# Fitting a nanobody to a helix-turn-helix protein

The binder covers a mostly helical surface, mixing charged and hydrophobic side chains, on a helix-turn-helix domain-containing protein from Hyphomicrobiales. All structures and binding effects here are computed, not measured.

Target sequence: MKPVPMLPDEIIRIKEAAFRAGVCVRTIRRWNQVHAIGRQSGAGAPLQISAIALEMVMEGDIAALERLRLNDRMHPDVRRYIDRVGVPL

Starting nanobody (VHH): QVQLQESGGGLVQPGGSLRLSCAASGSSISNYLVGWYRQAPGKQRELVAAIDSGGRTLYADSVKGRFTISRDNAKNTVYLQMNSLKPEDTAVYYCTAYDKSIRQYYWGQGTQVTVSS

Numbering is sequential along each chain, following no antibody scheme. Each candidate adds one binder mutation to the incumbent, the best design so far, and is compared with it. Only improvements carry forward.

## Candidate 1

Q: Binder Leu58, in CDR2, rests against target Lys15, Glu16 and Phe19. What verdict would you give p.Leu58Glu?

A: Unfavourable; predicted binding goes down. Glutamate forms a salt bridge with Lys15 and still touches Phe19, but this apparently cannot repay the lost packing. Nearby Glu16 may also repel it.

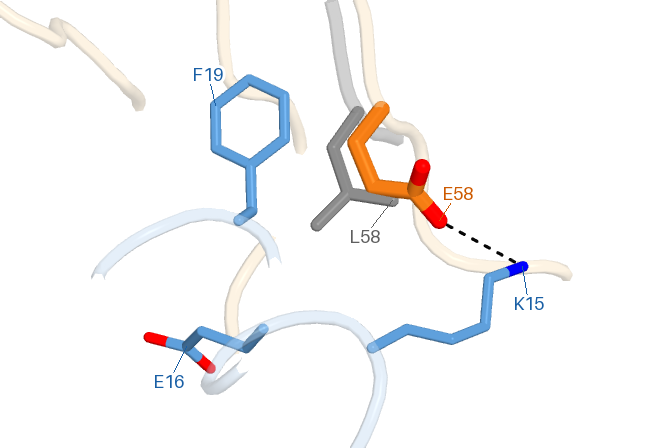
Mutation p.Leu58Glu, with the old side chain gray, the new one orange, and target Lys15, Glu16 and Phe19 blue. The close-ups each come from a single predicted structure, whose polar contacts are dashed; the text counts only contacts that most of the models share.

## Candidate 2

Q: Binder Arg56, in CDR2, lies against target Phe19. Any binding benefit from p.Arg56Gln?

A: No predicted benefit, and no harm. Glutamine only grazes Phe19, suggesting that the arginine's contact is dispensable.

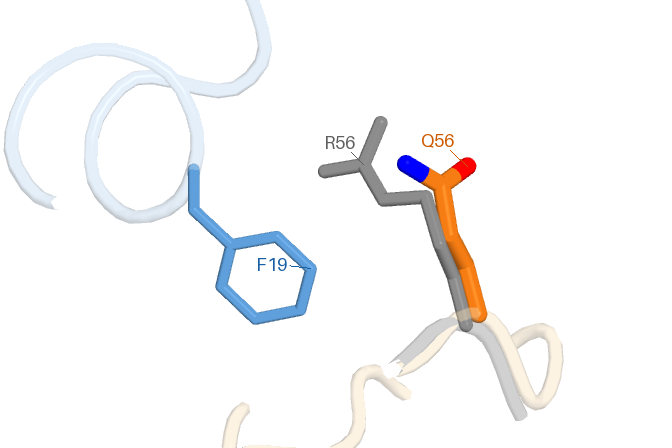
Mutation p.Arg56Gln beside target Phe19.

## Candidate 3

Q: Binder Arg103, in CDR3, forms salt bridges with target Glu55 and Glu59, touches Met58 and sits near the similarly charged Arg84. What's the verdict on p.Arg103Ser?

A: Unfavourable: much weaker predicted binding. The candidate cannot be placed reliably on the target. Short, uncharged serine presumably cannot replace the salt bridges or the packing.

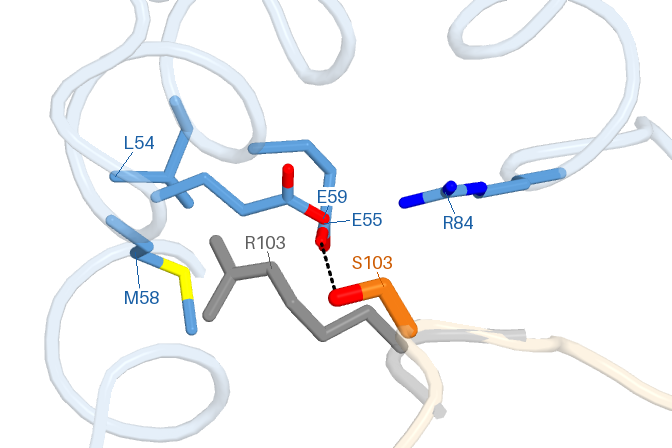
Mutation p.Arg103Ser with target Glu55, Met58, Glu59 and Arg84.

## Candidate 4

Q: Binder Tyr98, in CDR3, touches and hydrogen-bonds to target Glu55. What would you expect p.Tyr98Asn to do to binding?

A: It is predicted to strengthen it, and this becomes the incumbent. Asparagine makes no lasting target contact. However, binder Arg103 shifts its packing from Glu59 to Glu55 and gains a hydrogen bond to the target's Arg20 backbone, while binder Tyr105 loses its bond to Arg20. Removing the ring may let Arg103 settle better.

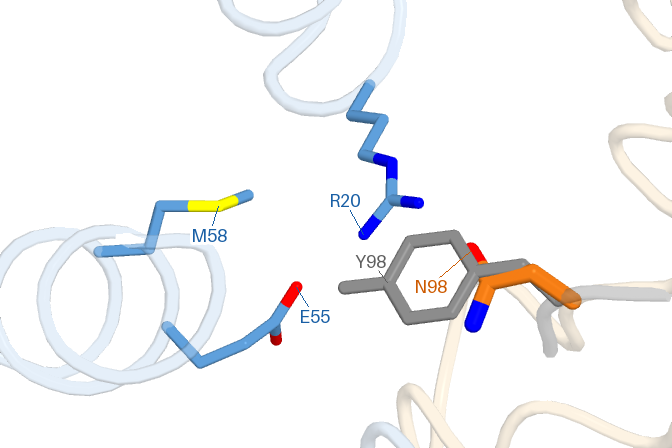
Mutation p.Tyr98Asn with target Arg20, Glu55 and Met58.

## Candidate 5

Q: Binder Ala50, in CDR2, contacts target Phe19. Does p.Ala50Leu favour or disfavour binding?

A: Neither, as modelled. Leucine meets the same ring, and its extra bulk finds no new partner.

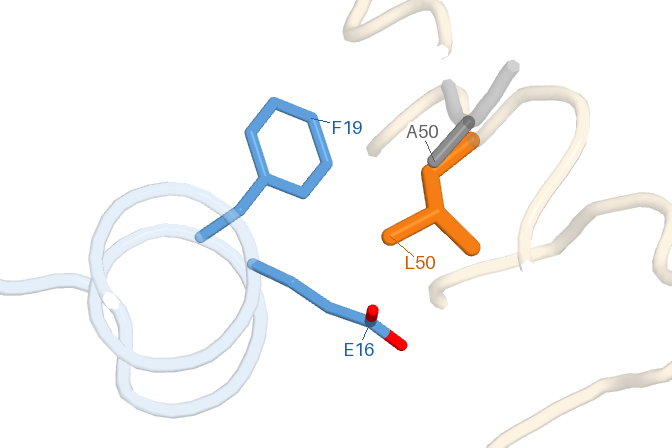
Mutation p.Ala50Leu with target Glu16 and Phe19.

## Candidate 6

Q: Binder Leu33, in CDR1, nestles against target Phe19 and Arg20. What does p.Leu33Pro do to affinity?

A: It sharply lowers predicted affinity, and no dependable binding arrangement emerges. Proline restricts the backbone and lacks an amide hydrogen, so it may distort this segment as well as sacrifice leucine's packing.

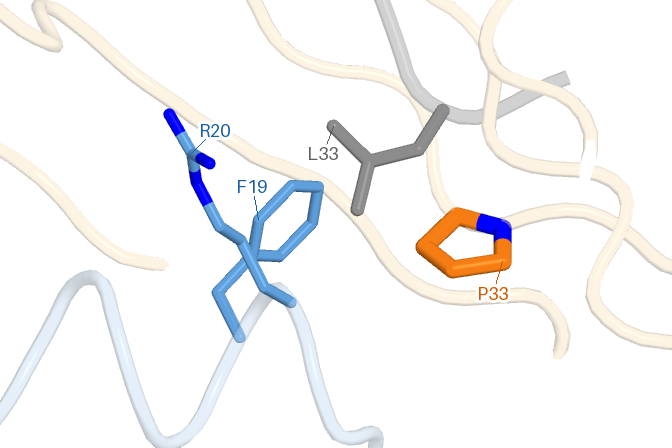
Mutation p.Leu33Pro with target Phe19 and Arg20.

## Candidate 7

Q: Binder Tyr105, in CDR3, lies against target Arg20, Arg84 and Val85, with a backbone-to-backbone hydrogen bond to Arg84. What verdict would you give p.Tyr105Trp?

A: Neutral; predicted binding is flat, so tyrosine stays. Tryptophan preserves these contacts, suggesting that either aromatic side chain fits.

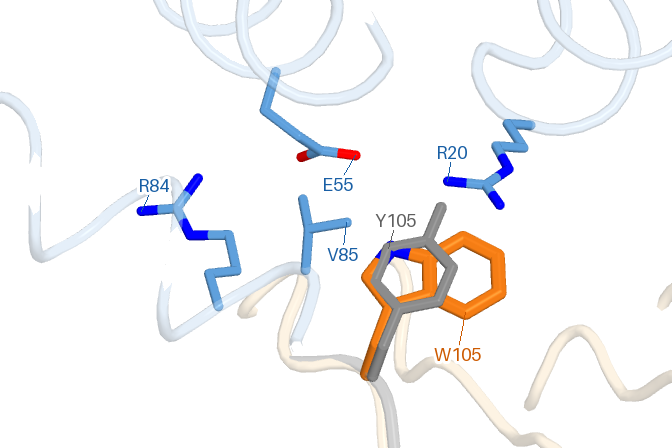
Mutation p.Tyr105Trp with target Arg20, Glu55, Arg84 and Val85.

## Candidate 8

Q: Binder Arg103 now touches target Glu55, Met58 and Arg84, forming a salt bridge with Glu55 and a hydrogen bond to Arg20's backbone. Any benefit from p.Arg103Lys?

A: None. It is a large predicted liability. Lysine merely brushes Arg84. Since serine also fares badly, the site probably needs arginine's reach and flat, hydrogen-bonding guanidinium group, beyond positive charge alone.

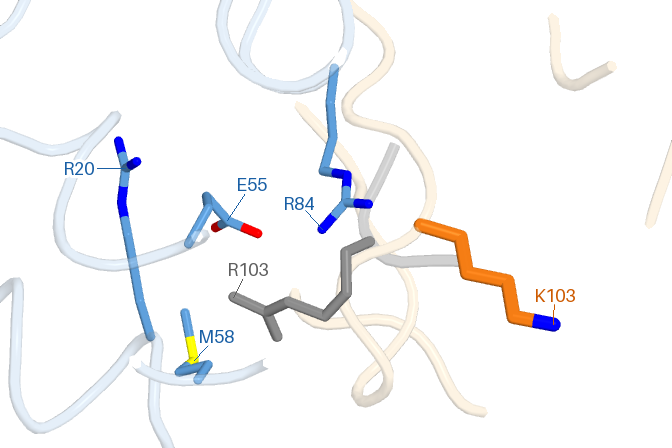
Mutation p.Arg103Lys with target Arg20, Glu55, Met58 and Arg84.

## Candidate 9

Q: Binder Tyr105 still contacts target Arg20, Arg84 and Val85. What's the binding verdict on p.Tyr105Leu?

A: Unfavourable: far weaker computed binding, with the binder's placement uncertain. Given that tryptophan is tolerated, a broad aromatic face seems to matter more than simple hydrophobicity, perhaps because rings pack well against arginines.

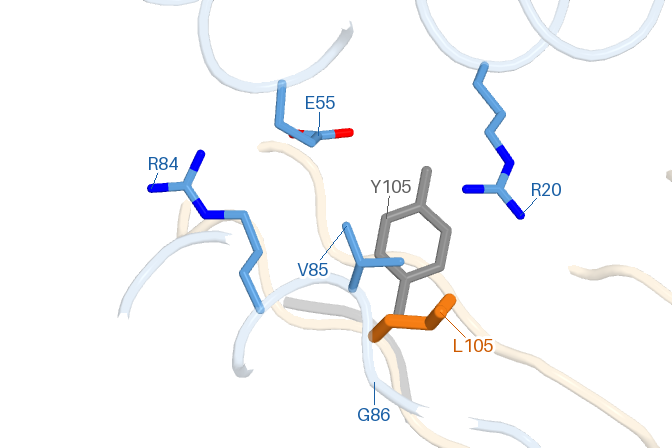
Mutation p.Tyr105Leu, overlaid on the earlier design's pose, with target Arg20, Arg84 and Val85.

## Candidate 10

Q: Binder Thr57, in CDR2, only skims target Phe19. What would you expect p.Thr57Ala to do to binding?

A: Probably nothing, according to the prediction. Alanine is equally peripheral, so threonine's hydroxyl appears unnecessary.

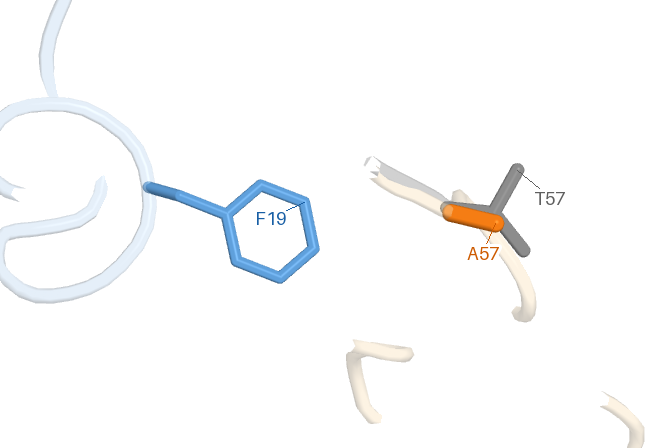
Mutation p.Thr57Ala with target Phe19.

## Candidate 11

Q: Binder Ile51, in CDR2, has little contact with target Phe19. Does p.Ile51Leu favour or disfavour binding?

A: It favours predicted binding and joins Asn98 in the incumbent. Leucine also scarcely reaches Phe19. Binder Lys64 is no longer close to the positive target Lys15, but that also happens in candidate 5 without benefit. The contacts leave this gain unexplained.

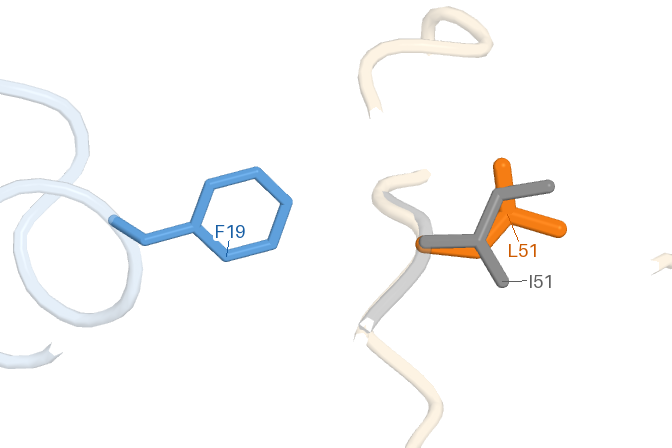
Mutation p.Ile51Leu with target Phe19.

## Candidate 12

Q: Binder Gln104, in CDR3, leans on target Arg84 and hydrogen-bonds to the backbones of Asp83 and Arg84. What does p.Gln104Glu do to affinity?

A: It greatly lowers modelled affinity. Glutamate holds no stable contact. Binder Arg103 loses its bond to target Arg20, and binder Tyr105 loses its Arg20 packing and backbone bond to Arg84. A likely cause is that a carboxylate, unlike an amide, cannot donate hydrogen bonds to backbone carbonyls, which unsettles the loop.

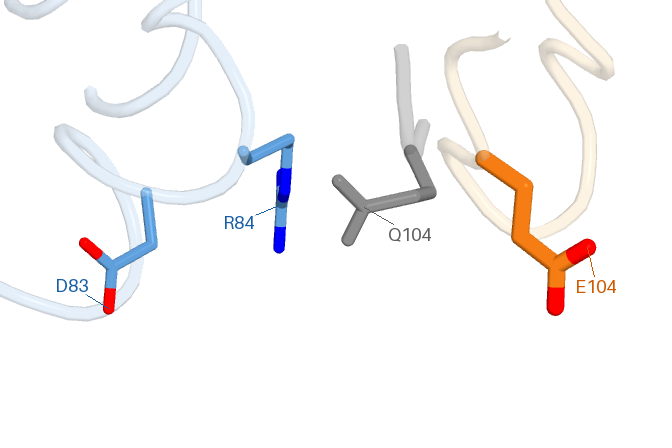
Mutation p.Gln104Glu with target Asp83 and Arg84.

## Candidate 13

Q: Binder Ala50, now next to Leu51, still touches target Phe19. What verdict would you give p.Ala50Leu here?

A: Neutral; computed binding is flat. Leucine again meets Phe19, and the changed neighbour seems to make no difference.

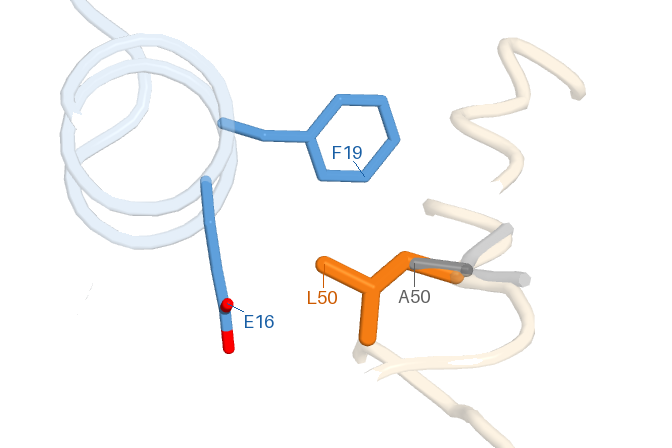
Mutation p.Ala50Leu beside target Glu16 and Phe19.

## Candidate 14

Q: Binder Ile102, in CDR3, just grazes target Arg84. Any binding benefit from p.Ile102Thr?

A: Yes, a predicted benefit, and this becomes the incumbent. Threonine's contact is just as faint, so the interface offers no explanation. A smaller, polar residue may suit the loop better.

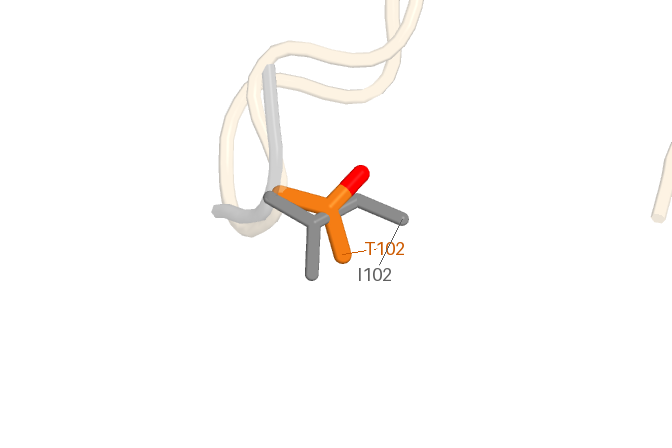
Mutation p.Ile102Thr, with no target residue close enough to draw.

## Candidate 15

Q: With Thr102 in place, binder Ala50 remains against target Phe19. What's the verdict on p.Ala50Leu now?

A: Indifferent: no real change in predicted binding. Leucine keeps the Phe19 contact, for which a methyl group apparently suffices.

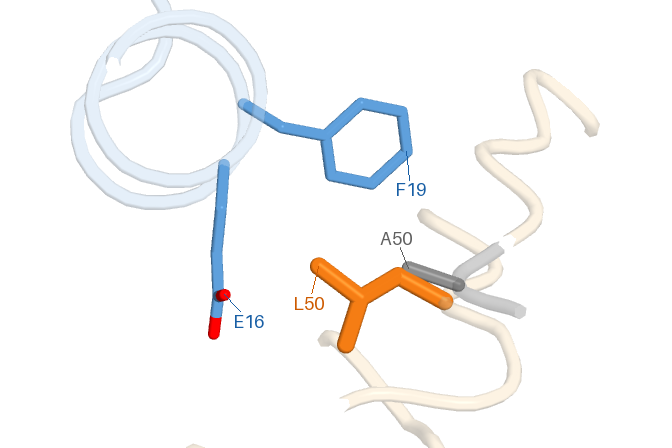
Mutation p.Ala50Leu near target Glu16 and Phe19.

## Candidate 16

Q: Binder Thr57 still hardly reaches target Phe19. What would you expect p.Thr57Trp to do to binding?

A: Probably nothing; predicted binding holds steady. Even tryptophan only brushes Phe19. With alanine also neutral, this side chain likely points away from the interface.

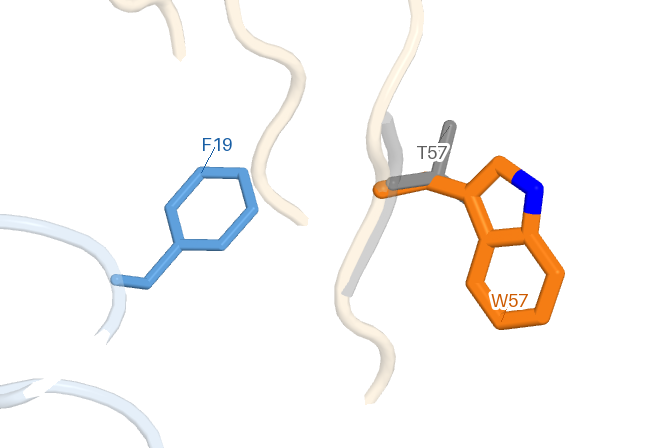
Mutation p.Thr57Trp with target Phe19.

## The resulting design

The best design combines p.Tyr98Asn, p.Ile51Leu and p.Ile102Thr, and its predicted binding is far better than that of the starting nanobody.

Final sequence: QVQLQESGGGLVQPGGSLRLSCAASGSSISNYLVGWYRQAPGKQRELVAALDSGGRTLYADSVKGRFTISRDNAKNTVYLQMNSLKPEDTAVYYCTANDKSTRQYYWGQGTQVTVSS

Its interface is modelled with confidence, although none of the three new residues makes substantial target contact.

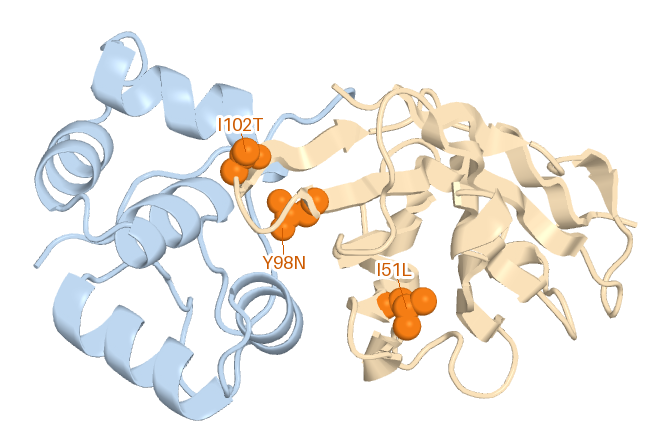
The final complex, with the target pale blue, the binder pale orange and the mutated side chains as orange spheres.

## What this target wants

The predictions favour a CDR3 built around three binder residues. Arg103 pairs with target Glu55 and bonds to Arg20's backbone. Gln104 offers an amide to the backbones of target Asp83 and Arg84. An aromatic residue at 105, tyrosine or tryptophan, lies against target Arg20, Arg84 and Val85.

Around target Phe19, they favour keeping binder Leu33 and Leu58, while positions 50, 56 and 57 tolerate the substitutions tried. The binder's framework adds hydrogen bonds, from Tyr37 to target Glu16 and Arg20 and from Trp107 to target Val85's backbone, though no candidate tests their importance.

Away from direct contact, the predictions prefer binder Asn98, Leu51 and Thr102, probably for indirect reasons. They disfavour proline at 33, glutamate at 58 or 104, serine or lysine at 103, and leucine at 105. At the key CDR3 positions, matching only the original charge, size or hydrophobicity is not expected to be enough.